Our target was a bacterial GTP cyclohydrolase 1, with this sequence: MTIADRNSFNSSSTPKSSGTIEILPTTAKVSPADMADAVRTIILGVAEDPNREGLLKTPDRVAKAMQFLTSGYQQSLEELINGAVFDEGHNEMVLVRDIDLFSLCEHHMLPFVGRAHIAYLPNQKVVGLSKLARIVEMYARRLQVQERLTRQIADAIQTVLEPQGVAVVIEATHMCMSMRGVQKPGAWTVTSAMVGAFQEDPKTREEFLSLIRHKPAFW

We started from this 65-residue minibinder: KEFYVEMKVDDDYAYITVKDDDGNRYDFKVPNKNGFGYAFVVKDEDGDYYLMLIDKDDNEYLFKL

The predicted pose of the binder on its target:
Amino acid sequence: MTIADRNSFNSSSTPKSSGTIEILPTTAKVSPADMADAVRTIILGVAEDPNREGLLKTPDRVAKAMQFLTSGYQQSLEELINGAVFDEGHNEMVLVRDIDLFSLCEHHMLPFVGRAHIAYLPNQKVVGLSKLARIVEMYARRLQVQERLTRQIADAIQTVLEPQGVAVVIEATHMCMSMRGVQKPGAWTVTSAMVGAFQEDPKTREEFLSLIRHKPAFW
Amino acid sequence: KEFYVEMKVDDDYAYITVKDDDGNRYDFKVPNKNGFGYAFVVKDEDGDYYLMLIDKDDNEYLFKL
Repeated sequence: MTIADRNSFNSSSTPKSSGTIEILPTTAKVSPADMADAVRTIILGVAEDPNREGLLKTPDRVAKAMQFLTSGYQQSLEELINGAVFDEGHNEMVLVRDIDLFSLCEHHMLPFVGRAHIAYLPNQKVVGLSKLARIVEMYARRLQVQERLTRQIADAIQTVLEPQGVAVVIEATHMCMSMRGVQKPGAWTVTSAMVGAFQEDPKTREEFLSLIRHKPAFW
Repeated sequence: KEFYVEMKVDDDYAYITVKDDDGNRYDFKVPNKNGFGYAFVVKDEDGDYYLMLIDKDDNEYLFKL
């Protein structure tokens, strides 16, 4: 026996659950205006007036700065390389040192600033030196941890070039330590990854070290 | 085998964390009188892994992992 009731449908239905419903914003797109509104809320939260003349443009400026500093999320390794991998007949070490590095620590969104040194020992494949700096920039323009940034760069070079070895060194200072009351001038964080020949061959490693130990003359 | 090294250096100490790709972690706290500048994992001829520290005078210090 089947009984159907067609006369009690409500047009204002909401899902019912006995537990907590969490909606995850996994693909949400947020406008620059929404980002600026969030900055206004932060200004209010620190007991400032977002309508004060000096702060009128701050929400828009911060939104734009944040989009720039996280622009690496809009890039891919494949598109950055754009097939510009070449076969080279010699195995001399390729080195780019003193690549400027500017990134945001994911813990507080405060910057860490420093330099990257990158080397690889080719197997056959090489890439233009400017591409190495652009790989650093792509991963640095994200919410980051310095160890992960170092690992991502090393992995990217291994994937693209399949080299005999890779060395990646990042040295940086973190504003979250300086600005949060850690009063240790000259505090540095050094991260490294050495793969293949740089890990195993003292001669290859010493050549790399000799080239990156060129200290700034003004230090 | 791949390793990732982090060294945080202040005037008093170097604080080093080594992580490998199997999820192992090694932590070191070393007095920093000579100014450590770099830290790496290296492999010797017998296949053993070491943390290598380099100070400002190019002295090398090895710690077996």

At the site, the binder's first strand paired with a target strand through backbone hydrogen bonds to W188, V190 and S192. Its fourth strand covered a largely hydrophobic patch formed by the target's V169, M194, L209 and I212. Charged target residues lay around the rim, including E147, R151, D155, K184, E200 and R205.

None of these binders was made or assayed; all structures and outcomes were computed. Each candidate was compared with its parent, the best design up to that point. As we go, residues numbered up to 65 are the binder's, and higher numbers are the target's.

## Candidate 1

We began with F3→S/D10→P. F3 had only grazed the target around M194 and Q199, while D10 had formed a salt bridge with K184. Scoring the pair suggested much poorer binding, and we kept the starting design.

No reliable pose emerged. Proline cannot make that salt bridge, and losing an aromatic ring may have loosened the binder's fold, but we could not separate the two.

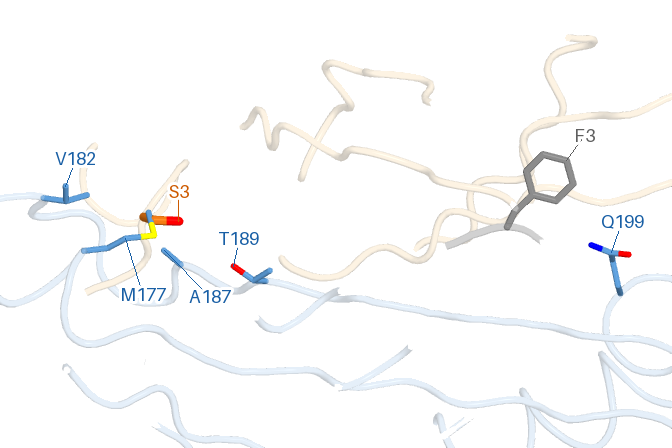
F3→S, laid onto the parent's pose near target M177, T189 and Q199, with the old side chain gray, the new one orange and target residues blue. Here and below, any dashes link polar atoms that lie close in one sampled model; only those that persist from model to model count as bonds in the text.

## Candidate 2

Next came E2→K/V5→A. E2 had hydrogen-bonded to Q158 and rested on V195, but sat close to the like-charged D155. V5 had paired with S192 through its backbone. In the model, this variant behaved as an improved binder, and it became the parent.

K2 now formed a salt bridge with D155, and A5 kept the backbone pairing, although D10 stopped packing on K184. Turning repulsion into attraction was the likely reason, though neither substitution was tried alone.

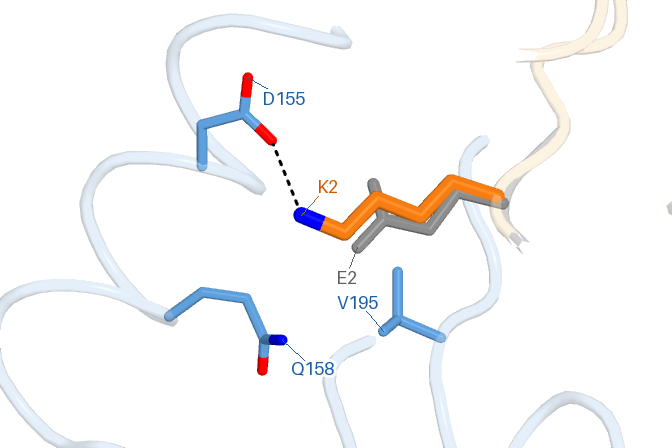
E2→K beside target D155, Q158 and V195.

## Candidate 3

In V41→N/I54→W, both old residues had touched the target lightly, V41 at M194 and Q199, and I54 at L209. Carrying these substitutions, the binder was predicted to interact far more weakly than the parent.

It had no dependable pose. A polar amide or a bulky indole may have disturbed the packing of the binder's own strands.

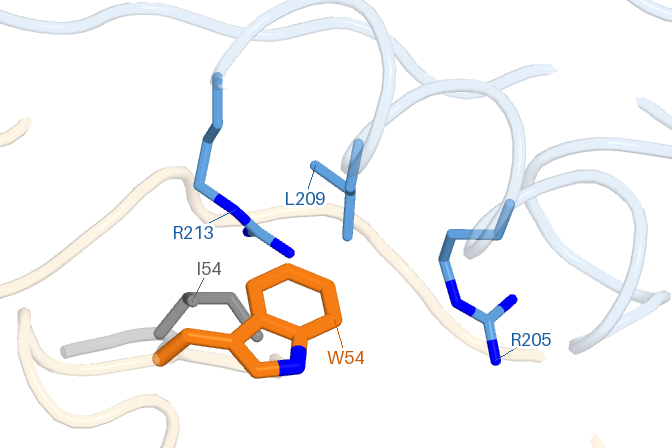
I54→W, superimposed on the parent's pose, with target R205, L209 and R213.

## Candidate 4

Now consider M7→K/K8→I/D10→Y/Y49→F. M7 had paired with the V190 backbone, K8 had lain against T189, D10 had brushed K184, and Y49 had rested on Q199. Swapped into the parent, the set severely impaired predicted binding.

Yet K7, I8 and F49 kept those contacts, while Y10 grazed V182. The contacts did not explain the loss, though K7 packed on the hydrophobic V190, where a charge may have been costly.

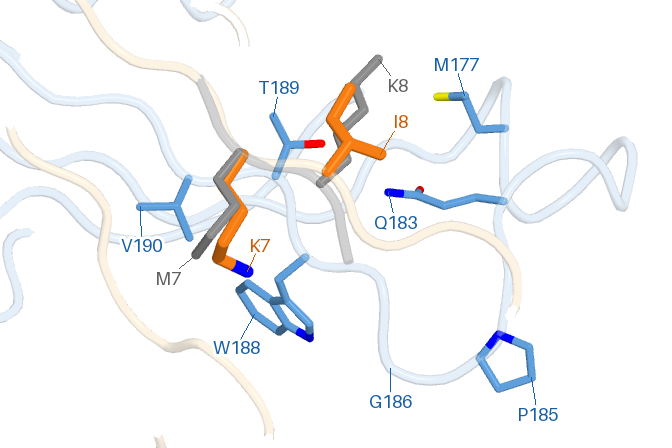
M7→K/K8→I near target M177, W188, T189 and V190.

## Candidate 5

Y4→T changed a single residue, a tyrosine that had packed against R151 and A193. It likely made the binder tighter than the parent, according to the prediction, and we carried it forward.

T4 packed on E147 and hydrogen-bonded to R151, while K2 lost touch with V195. Here we could credit one substitution. Threonine favors strands, and its short reach and hydroxyl probably suited this charged surface better than a large ring.

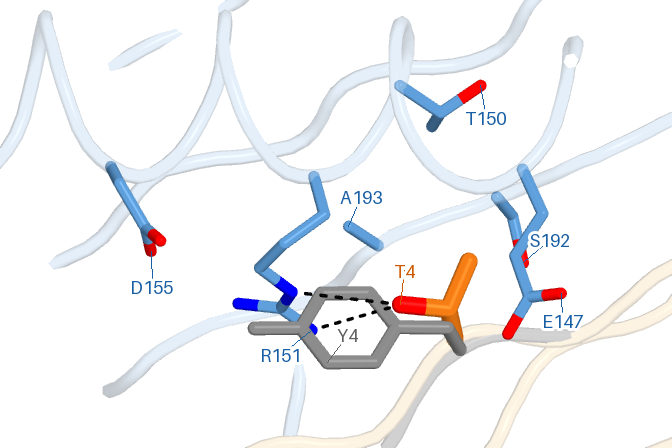
Y4→T among target E147, R151, D155 and A193.

## Candidate 6

F3→Y/A5→I/E6→F/K8→E all fell on the first strand. The backbones of F3 and A5 had bonded to R151 and S192. E6 had packed on T189 and T191, and K8 on M177 and T189. The calculation pointed to far poorer binding.

The backbone bonds survived, F6 additionally reached E147, and E8 lost M177. Crowding by the larger residues or the charge reversal at position 8 might have been responsible, but the contacts gave no clear answer.

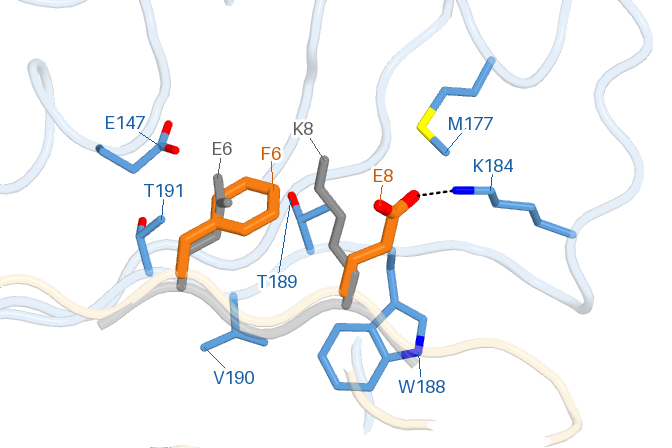
E6→F/K8→E with target E147, M177, T189 and T191.

## Candidate 7

D22→W/V41→Q combined a loop residue that had no stable target contact with the valine beside M194 and Q199. The variant was modelled as a badly compromised binder.

It could not be placed with confidence. As in candidate 3, position 41 had received an amide, which made it a suspect, although the tryptophan could also have mattered.

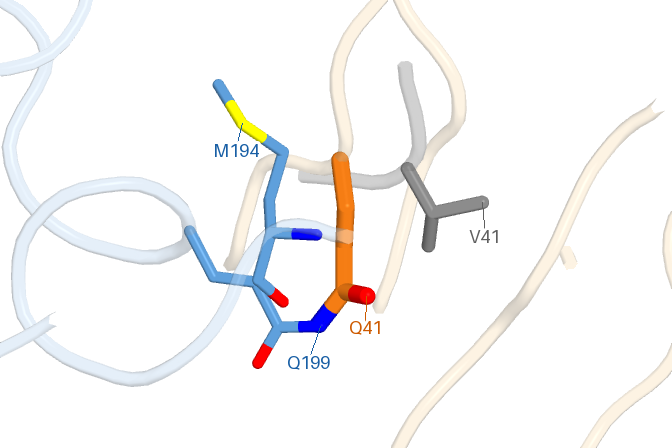
V41→Q, laid onto the parent's pose, near target M194 and Q199.

## Candidate 8

V41→Y altered that same lightly touching valine on its own. With tyrosine there, the computed interaction was much weaker than the parent's.

Again no trustworthy pose appeared, and this time one substitution was enough. We inferred that position 41 needed a compact, nonpolar side chain, perhaps to support the binder's fold. A residue can matter while hardly touching the target.

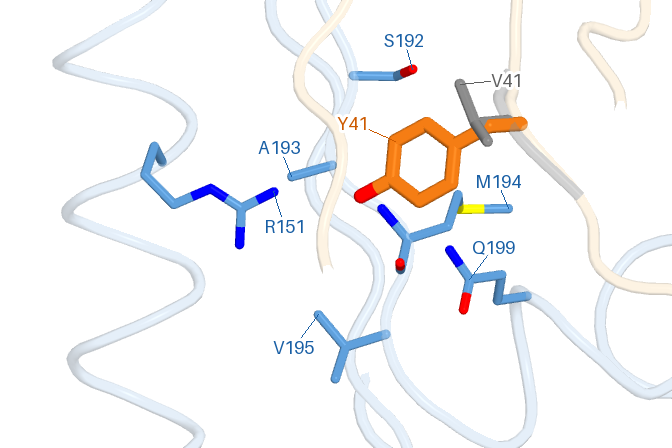
V41→Y, overlaid on the parent's pose, with target S192, M194, V195 and Q199.

## Candidate 9

We then had E6→G/D22→R/F40→A/V42→S. E6 had packed on T189 and T191, and D22 had stayed clear of the target. F40 had covered V169, S192, M194 and L209, and V42 had leaned on R205. Introduced together, the substitutions sharply reduced predicted binding.

A40 retained only M194, G6 and S42 made glancing contacts, and R22 made no steady one. K19 also lost its salt bridge to E147. Shrinking these side chains probably left the interface underpacked.

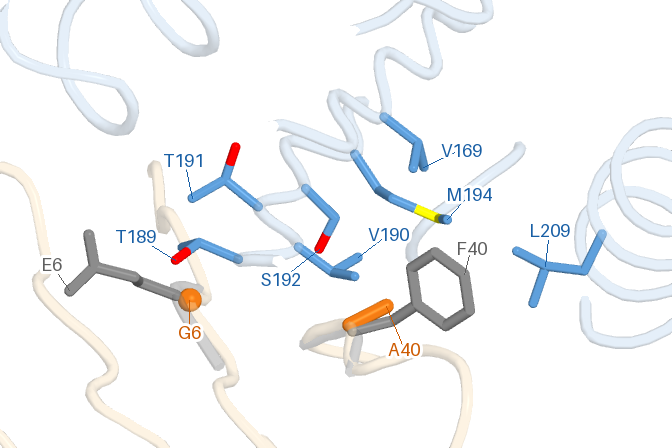
E6→G/F40→A with target V169, T189, T191, M194 and L209.

## Candidate 10

V41→S/K56→F replaced the valine near M194 and Q199, along with a loop lysine that had no lasting target contact. The pair was expected to make the binder far looser than the parent.

The model found no convincing pose. Serine is small but polar, so the result fitted a need for nonpolar packing at position 41, without excluding an effect of F56.

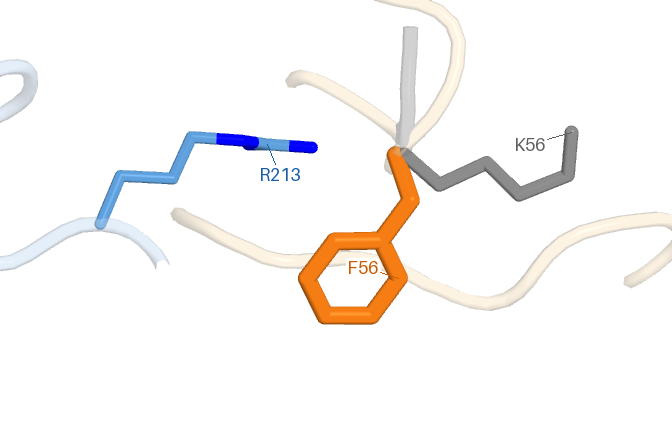
K56→F, set onto the parent's pose, near target R213.

## Candidate 11

K2→Y/A5→R/E6→P/M7→I returned us to the binder's first strand and the loop before it. K2 had bridged to D155 while lying against the like-charged R151. A5 and M7 had paired with S192 and V190, and E6 had packed on T189 and T191. Evaluating the set suggested much poorer binding.

The pose was unresolved. Proline lacks a backbone NH and could have distorted the middle of the pairing strand, and tyrosine could not keep the salt bridge.

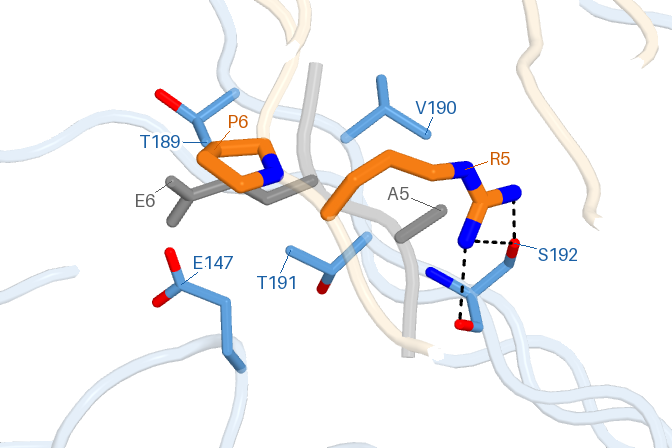
A5→R/E6→P with target E147, T189, V190, T191 and S192.

## Candidate 12

Take F3→Y/E6→L/G37→M/A39→P. The backbones of F3 and A39 had bonded to R151 and S192, E6 had lain on T189 and T191, and G37 had skimmed V190. This variant behaved in the prediction as an improved binder, and it replaced the parent.

Both backbone bonds remained. L6 also reached E147, P39 packed on V190, and M37 only skimmed it. F40 gained contact with R205, while the polar links from K1 to Q199, K19 to E147 and Y38 to E171 disappeared.

Added nonpolar packing, with one less acid near E147, plausibly helped, though no substitution was isolated. Notice that F6 in candidate 6 had touched the same residues as L6, so those contacts alone guaranteed nothing.

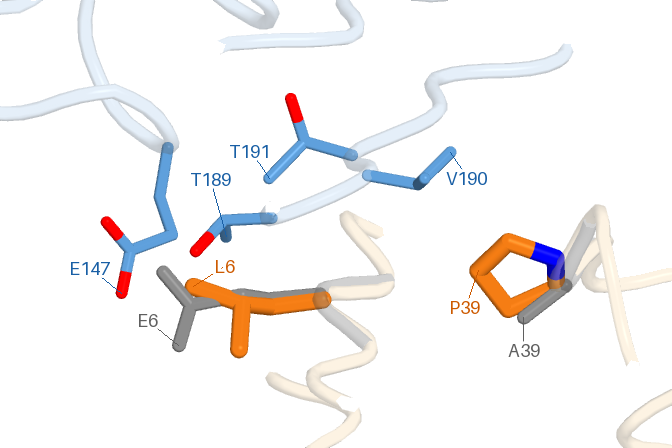
E6→L/A39→P against target E147, T189, V190 and T191.

## Candidate 13

V42→W/M52→K concerned the target's R205, which V42 had packed against and M52 had barely reached. Carrying both, the binder formed a predicted interaction far weaker than the parent's.

W42 still packed on R205, but K52 put a positive charge close to that arginine. Repulsion was a likely cause, possibly compounded by the tryptophan's bulk.

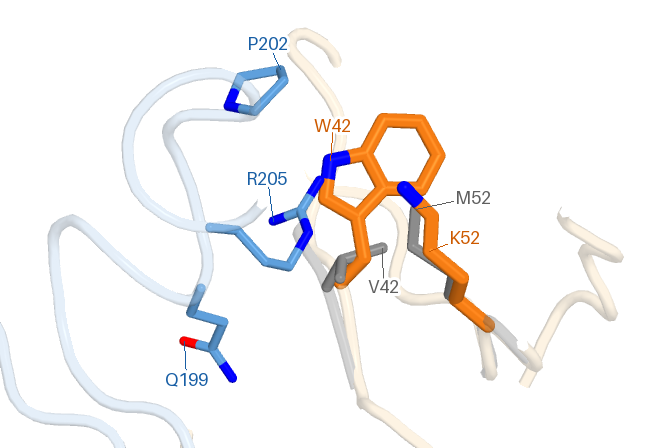
V42→W/M52→K near target Q199, P202 and R205.

## Candidate 14

In M37→F/Y38→M/K43→T/M52→D, M37 and M52 had lightly touched V190 and R205, respectively. Y38 had packed on V169, L209 and I212, while K43 had paired with the Q199 backbone and lain against E200. Placed in the parent, the set greatly impaired computed binding.

M38 merely brushed the hydrophobic patch, F37 had no steady contact, T43 lost E200, and D52 only grazed R205. Packing also vanished between F40 and S192, I54 and L209, and D58 and R213. This side of the interface had probably loosened as a whole.

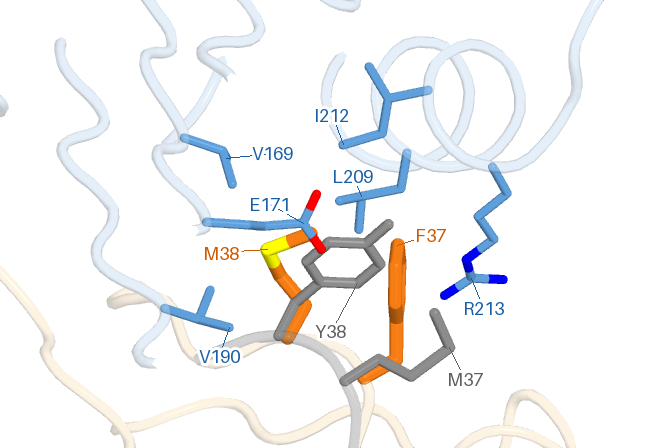
M37→F/Y38→M with target V169, V190, L209 and I212.

## Candidate 15

With Y3→W/A5→L/Y38→F/K43→E, the backbones of Y3, A5 and K43 had bonded to R151, S192 and Q199. Y38 had covered V169, L209 and I212, and K43 had rested on E200. By prediction, these substitutions made the binder much looser than the parent.

W3 bonded to Q199 instead, L5 kept its pairing, and F38 lost L209. E43 kept its backbone bond but now sat near the like-charged E200. F40 traded R205 for F208, and K1 and V9 gained backbone bonds to Q199 and W188. Repulsion and thinner packing may have outweighed those gains.

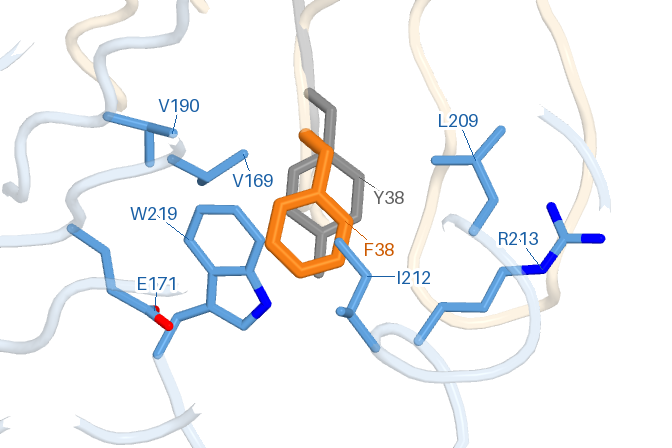
Y38→F among target V169, E171, L209 and I212.

## What the target wanted

The best design was candidate 12, predicted to bind far better than the start, with a confidently modelled interface. It carried E2→K/F3→Y/Y4→T/V5→A/E6→L/G37→M/A39→P.

Its sequence was: KKYTALMKVDDDYAYITVKDDDGNRYDFKVPNKNGFMYPFVVKDEDGDYYLMLIDKDDNEYLFKL

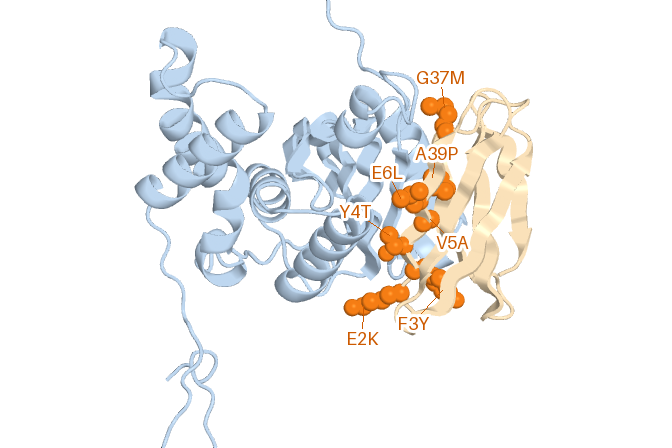
The final complex, with the target pale blue, the binder pale orange and side chains that differ from the start as orange spheres.

The predictions favored a binder strand paired with the target's V190 and S192 through positions 7 and 5. Along it, they favored a positive residue at 2 facing D155, a short hydrogen-bonding residue at 4 by R151, alanine at 5, and leucine at 6 over T189 and T191.

On the fourth strand, they favored aromatics at 38 and 40 to cover the hydrophobic patch, proline at 39 against V190, compact nonpolar residues at 41 and 42, and lysine at 43 beside E200. Only the preferences at 4 and 41 rested on single substitutions.

They argued against like charges beside the target's D155, E200 or R205, proline within the pairing strand, smaller side chains over the hydrophobic patch, and anything polar or bulky in place of the binder's V41.